Changing a minibinder against an SCP2 domain-containing protein

The target is an SCP2 domain-containing protein from Haliangium ochraceum.

Target sequence: MIPPYTGRTVRPFTVREDDMTTIQRPPSDITPKDFFENWLPAEFERLKGSAAAPPPDLTAQIHLEGEGGDTWQLALRGGQLSVSTEPASAPEIAITQSVEDWRAITVGESGEGLDLTPPEGISIEHWFVNPVIHQTLQNTKGTLRFEIPGFHGRTFAAELSFHGAETPRAVISIDAETVKALRDGSLPAPQALFSGKIQISGDSAFAMQLGMTLMAQIQQ

Starting binder: MSEFERFAEILEELFEELERIEKYFKEKGTEGKEEIRKILKEMKKALEEIRSEIEKSGKDDGENKRLLKKILVLLFYADFLKRRYLN

This is the structural model for those sequences.
Amino acid sequence: MIPPYTGRTVRPFTVREDDMTTIQRPPSDITPKDFFENWLPAEFERLKGSAAAPPPDLTAQIHLEGEGGDTWQLALRGGQLSVSTEPASAPEIAITQSVEDWRAITVGESGEGLDLTPPEGISIEHWFVNPVIHQTLQNTKGTLRFEIPGFHGRTFAAELSFHGAETPRAVISIDAETVKALRDGSLPAPQALFSGKIQISGDSAFAMQLGMTLMAQIQQ
Amino acid sequence: MSEFERFAEILEELFEELERIEKYFKEKGTEGKEEIRKILKEMKKALEEIRSEIEKSGKDDGENKRLLKKILVLLFYADFLKRRYLN
């Protein structure tokens, strides 16, 4: 009647999501190198342990300009994340920005003003493991530049290239006050677009198609 | 009023109609979906006609570019409402 040889194999499936899967922020003084090479892989392994299924494969390149910057190749294969600074073939997504702007998204800005850090429970890792977002990334070809003029006395910028494609190309520009209104919900995105508070140049259809696809997934 | 000023006024009115439709659905309106589908279809047709008129003018100026971008916004907004509430 007693099953003395029953192994202890069920703990990953019985772990409470609230206690173990809350996404944590990196230390505020973390360097880019420590973030990409140490913190991010460790956080990915922690979150993966509570996931119901392995994430789909994805390759990414992150290029940061400025002091402490470098180029990191991120590869998600068979549920494993690897990070390297060795040259690699064209990734599915390449992100270029300054170290300062990467820090603004990753750990935040000191002082008052717009906070670009993700809300609690949302991270860049979440974006890459979502199957619909992953499929959208795999089907997208082109380059999108995103700019926020007036962000703490500078222009925040990030450039995203999908599958190494230079075209179609679009630039989305939204001043910091408008970004704040969009994030706090006081300004609906269609109104911001129609009134010109979200400025799109270049291939506007590309930018809006990508944005509508991603927004439909987020708002579910 | 010029033709482009009239187009701008029409686009503003169409945007306001889309906002009313969205508000109706957000307030849990369930009636009249077929009528709303018809309104969105007619709106799309009107937007395509206005786009065609602007493109036929051959003017490559900032006002025409702004009108064409607004038309694109309205087409995507209408499609968003259809996909979210009418499927």

All structures and binding outcomes here are computed predictions, not measurements.

Problem: Which way does affinity move when binder Phe15 changes to Leu, Leu72 to Glu and Arg84 to Leu?

Solution: Upward, by prediction. In the first helix, the smaller Leu15 keeps target Gln191 and Phe194 but gives up Pro190. In the third, Glu72 trades packing against target Ser204, Ala205 and Met208 for a hydrogen bond to Ser204, while Leu84 drops a faint contact with target Gln219. The binder also moves, so no single change can be credited. All three carry forward.

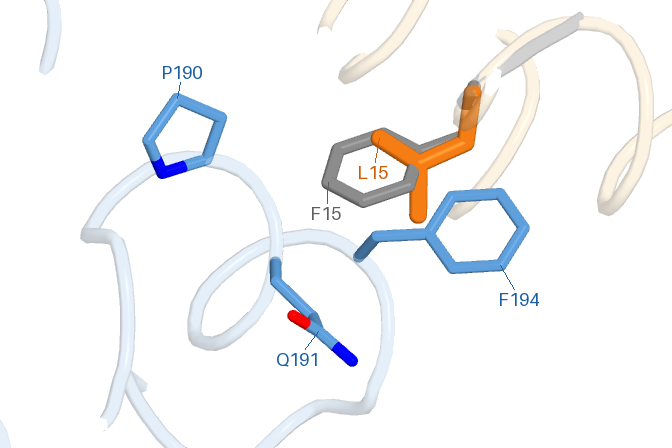
Phe15 to Leu near target Pro190, Gln191 and Phe194, with the old binder laid onto the new pose (old side chain gray, new orange, target blue). Dashes in these pictures mark polar contacts in a single prediction; only those that persist from model to model count as bonds in the text.

Problem: If Phe25 were changed to Lys, Glu72 to Ser and Phe76 to Met in the best design so far, would binding suffer?

Solution: Yes, predicted binding suffers badly. Ser72 loses the bond to target Ser204. Phe76 lay against target Met208, Gln209 and Met212, but the flexible Met76 reaches only Met208. Position 25 is off the interface, though a charge there might disturb the fold. The changes are dropped.

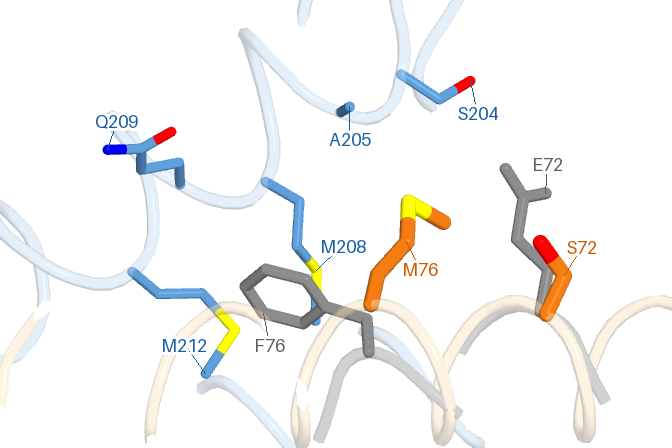
Phe76 to Met and Glu72 to Ser beside target Ser204, Ala205, Met208, Gln209 and Met212.

Problem: With Glu27 to Gly, Leu74 to Phe and Phe80 to Ile, does the binder hold on any differently?

Solution: Yes, its predicted hold is far weaker, and the mutant is set aside. Leu74 had touched target Phe194, and Phe80 target Met212, but no reliable complex emerges to show what replaces them. Glycine may loosen the first helix, or Phe74 may crowd its neighbors.

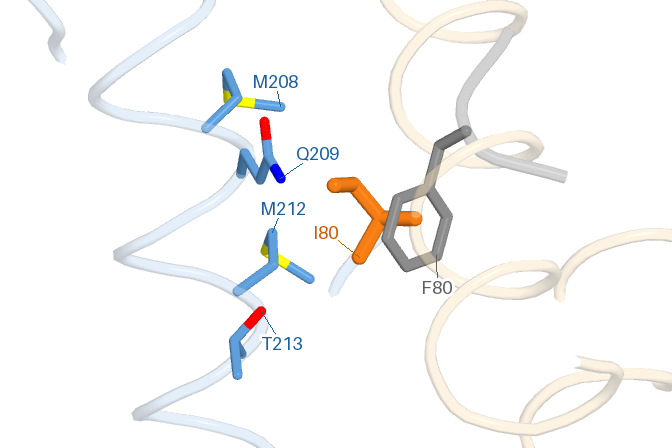
Phe80 to Ile with target Met208, Gln209, Met212 and Thr213.

Problem: Predict how Lys69 to Arg and Phe76 to Val shift affinity.

Solution: Affinity likely rises. Lys69 had no lasting contact, whereas Arg69 hydrogen-bonds to the backbone of target Ile198 and rests against Met208. Val76 keeps target Met208 and Gln209, losing Met212. Binder Val73 gains target Met208 and binder Phe80 gains target Thr213, so a shorter side chain at 76 may let the helix sit closer. Both changes are kept.

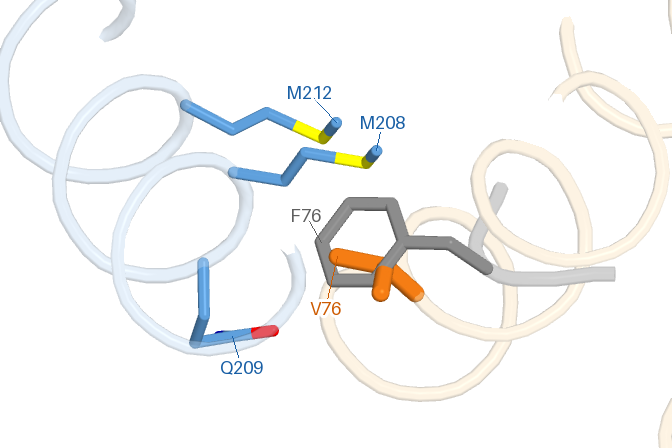
Phe76 to Val next to target Met208, Gln209 and Met212.

Problem: Would Lys70 to Arg and Leu74 to Val hurt binding?

Solution: No, it is expected to hold steady. Both positions still touch target Phe194, and Arg70 adds a hydrogen bond to its backbone with no net benefit. The ring seems to accept a smaller aliphatic neighbor at 74. The best design so far stands.

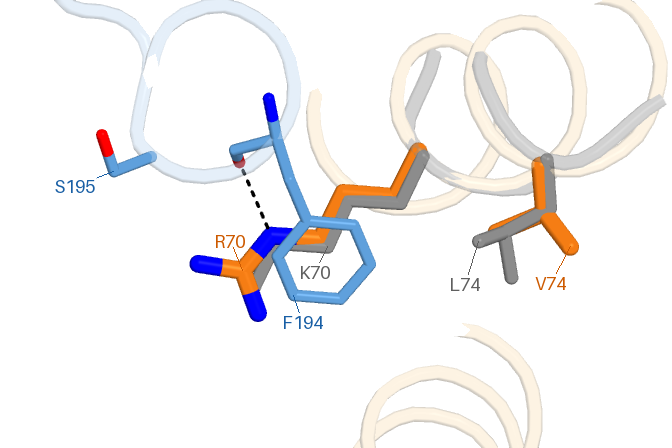
Lys70 to Arg and Leu74 to Val around target Phe194 and Ser195.

Problem: Does a mutant with Glu19 to Asp and Val76 to Leu grip the target differently?

Solution: Yes, the modelled grip is much poorer. Asp19 turns a glancing contact with target Gln191 into a hydrogen bond, but Leu76 loses target Gln209, keeping only Met208. The binder moves, and its Glu72 no longer bonds to target Ser204. Leucine, like methionine, may fit this spot less well than compact valine. Neither change stays.

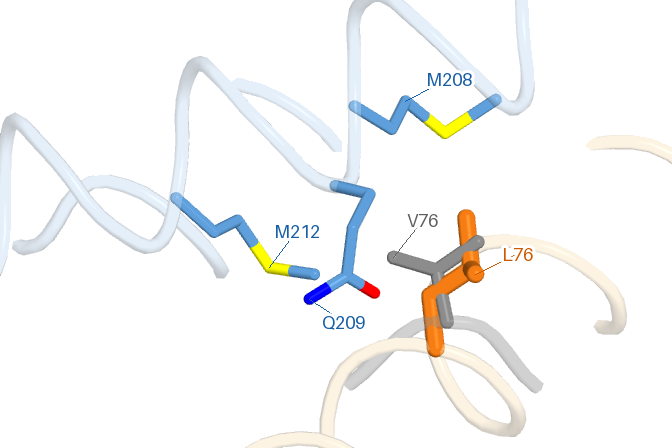
Val76 to Leu against target Met208, Gln209 and Met212.

Problem: In which direction do Lys70 to Ile and Tyr77 to Asn push affinity?

Solution: Sharply downward in the prediction, with no trustworthy placement of the binder. Lys70 had lain along target Phe194, and Tyr77 spanned target Pro190 and Met212. Small, polar asparagine probably cannot cover those nonpolar residues, though Ile70 may also contribute. Both are discarded.

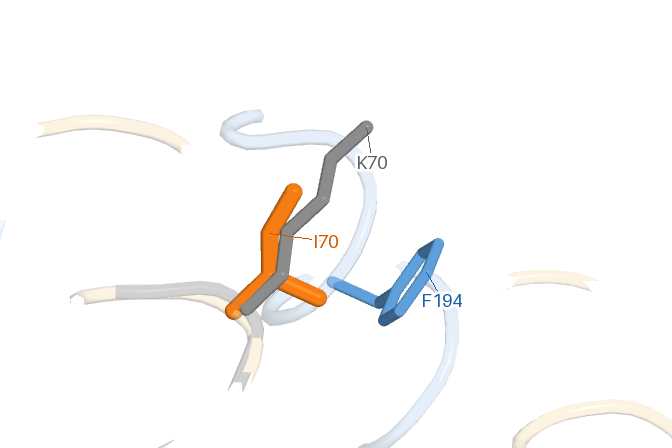
Lys70 to Ile by target Phe194, with the mutant laid onto the earlier design's pose.

Problem: If Lys26 became Arg and Phe80 became Val, would binding suffer?

Solution: No, computed binding improves. Lys26 had no regular partner, but Arg26 hydrogen-bonds to the backbone of target Ala216 and leans on Gln220. Val80 keeps target Met212 and releases Thr213. As the binder resettles, its Val76 gains target Met212 and its Arg83 bonds to target Thr213, although Arg69 leaves target Met208. Removing the ring may make room for this fit. Both changes join the best design so far.

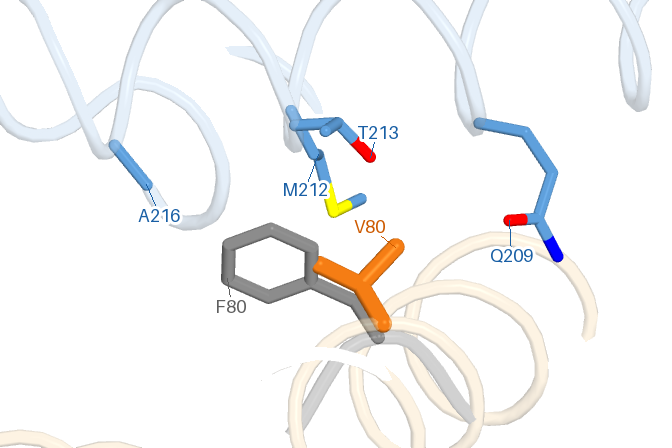
Phe80 to Val among target Gln209, Met212, Thr213 and Ala216.

Problem: Swap in Glu22 to Asp, Lys70 to Ser and Tyr77 to Ala. Does the hold change?

Solution: Yes, it is predicted to weaken greatly, and no dependable complex forms. Glu22 only grazed target Ala216, so the likelier cause is the loss of side chains that covered target Phe194, Pro190 and Met212 from positions 70 and 77. None is retained.

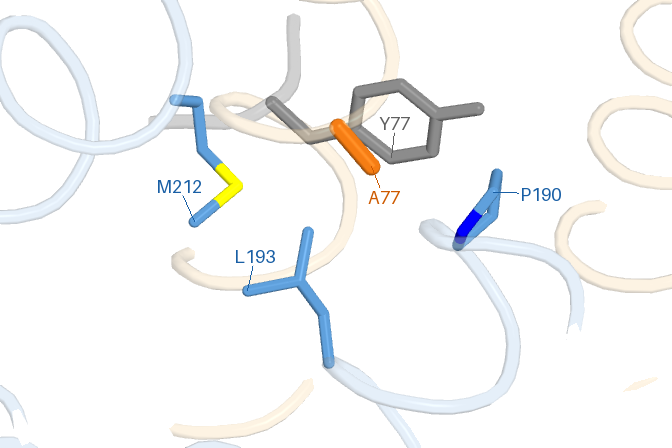
Tyr77 to Ala facing target Pro190, Leu193 and Met212.

Problem: Where does affinity go with Arg26 to Lys, Glu72 to Leu and Arg83 to Asp?

Solution: Neither way, as it is likely about unchanged. Lys26 loses the bond to target Ala216, and Leu72 loses the bond to target Ser204 while still touching Met208. Asp83 bonds to target Gln209 instead of Thr213, and binder Arg69 finds the backbone of target Phe194. These polar links appear exchangeable. Nothing is adopted.

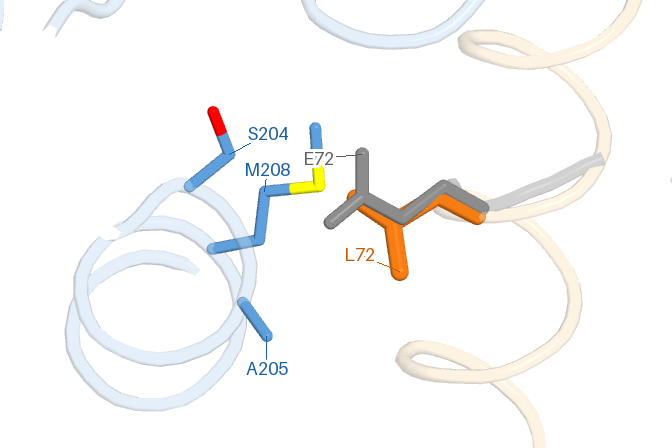
Glu72 to Leu near target Ser204, Ala205 and Met208.

Problem: Would binding be harmed by Lys28 to Gly, Val80 to Gln and Arg83 to Asp?

Solution: Yes, modelled binding declines. Gln80 still touches target Met212 and bonds to its backbone, but Asp83 loses target Thr213 and this time finds no substitute. Loop position 28 stays off the interface. A polar side chain may suit the methionine less well than valine does. The mutant is passed over.

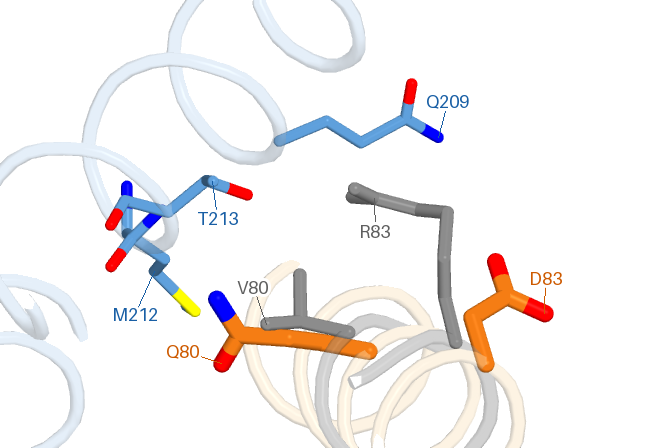
Val80 to Gln and Arg83 to Asp with target Gln209, Met212 and Thr213.

Problem: With Glu12 to Arg and Tyr77 to Leu, does the binder hold on any differently?

Solution: Yes, far less well by prediction. Arg12 only brushes target Phe194, which Glu12 lay against. Leu77 keeps target Pro190 and Met212, yet the binder moves, parting its Arg26 from target Gln220 and its Val73 from target Met208. A new bond from binder Asp79 to target Gln209 does not compensate. Tyrosine's broad ring may set the helix's position. Both changes are dropped.

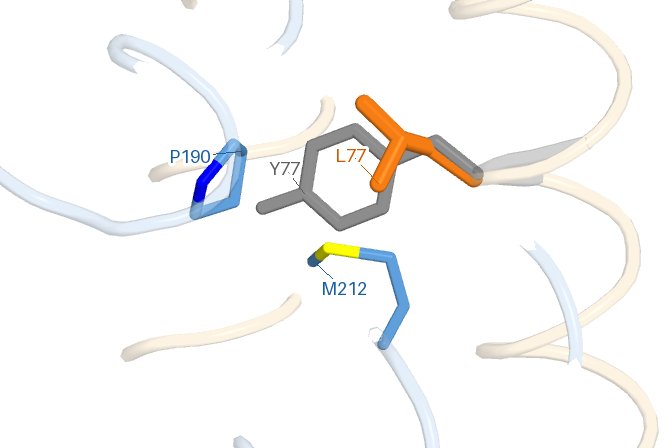
Tyr77 to Leu at target Pro190 and Met212, with the old binder laid onto the new pose.

Problem: Predict the effect of Glu12 to Leu and Asp79 to Glu on affinity.

Solution: Affinity likely stays level. Leu12 slips to a faint contact with target Phe194, and position 79 still only skims target Gln209. Binder Lys70 gains a bond to the backbone of target Phe194, while binder Arg83 loses its bond to target Thr213. Close contact at 12 seems dispensable, which points to Leu77 as the previous mutant's likelier weakness. The best design so far remains.

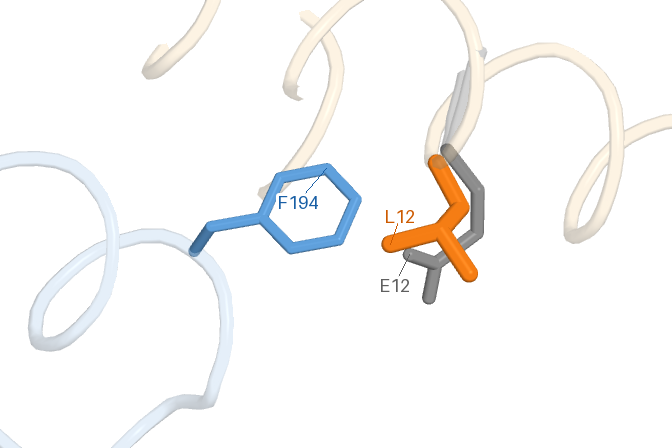
Glu12 to Leu beside target Phe194.

Problem: If Leu15 were changed to Gln and Tyr85 to Asp, would binding suffer?

Solution: Yes, severely in the prediction, which yields no credible binding position. Leu15 rested on target Phe194, and a polar amide is probably a poor partner for that ring. Tyr85 made no lasting target contact, but Asp85 could unsettle the binder itself. Neither is kept.

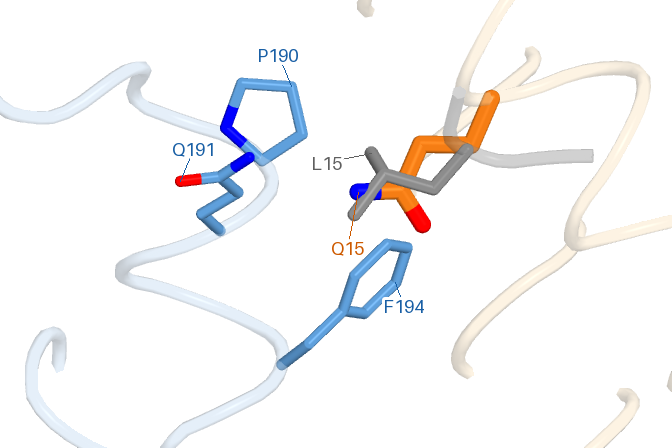
Leu15 to Gln near target Pro190, Gln191 and Phe194.

Problem: Do Leu15 to Met, Glu72 to Asn and Leu74 to Met alter the binder's hold?

Solution: Not really, as the expected hold is much the same. Both methionines keep target Phe194, and Met15 also reaches Pro190, suggesting that nonpolar character matters more here than exact shape. Asn72 gives up the bond to target Ser204 and only grazes Met208. The changes are not carried forward.

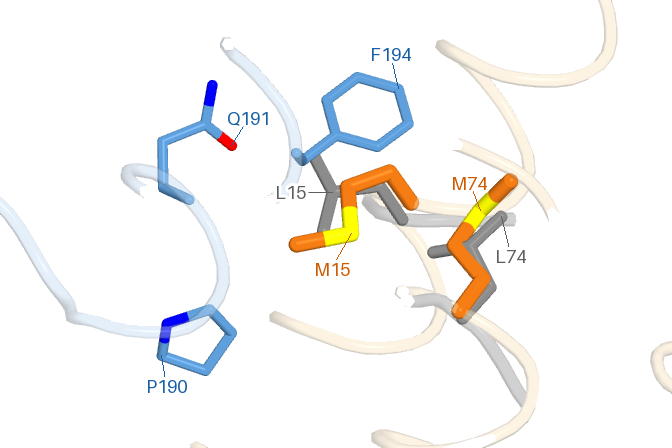
Leu15 to Met and Leu74 to Met around target Pro190, Gln191 and Phe194.

The best design overall carries Phe15 to Leu, Lys26 to Arg, Lys69 to Arg, Leu72 to Glu, Phe76 to Val, Phe80 to Val and Arg84 to Leu, the last now touching target Val132. It is predicted to bind far better than the starting binder, with a confidently modelled interface.

Final binder: MSEFERFAEILEELLEELERIEKYFREKGTEGKEEIRKILKEMKKALEEIRSEIEKSGKDDGENKRLLRKIEVLLVYADVLKRLYLN

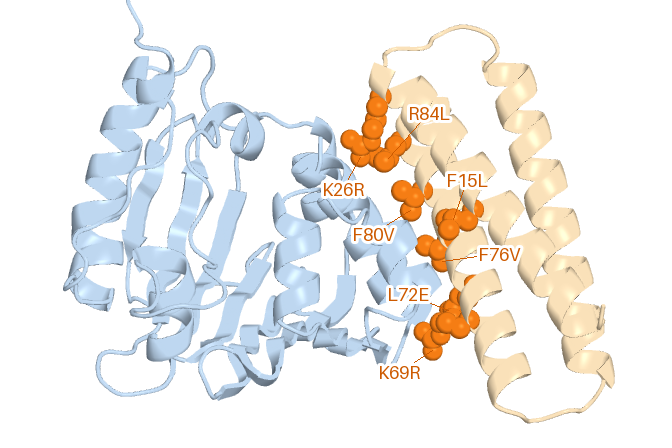
The final complex, with the target pale blue, the binder pale orange and side chains that differ from the start as orange spheres.

The predictions favor a binder that covers two nonpolar patches, though every change was tested alongside others. Around target Phe194, they favor aliphatic side chains at binder positions 11, 15, 73 and 74, with a long lysine or arginine at 70. Along target Met208 and Met212, they favor compact valines at 76 and 80, with binder Tyr77 bridging to target Pro190. Hydrogen bonds from binder Arg26, Glu72 and Arg83 border these patches but look replaceable. The predictions argue against replacing Tyr77, using leucine or methionine at 76, or putting glutamine at 15 or 80.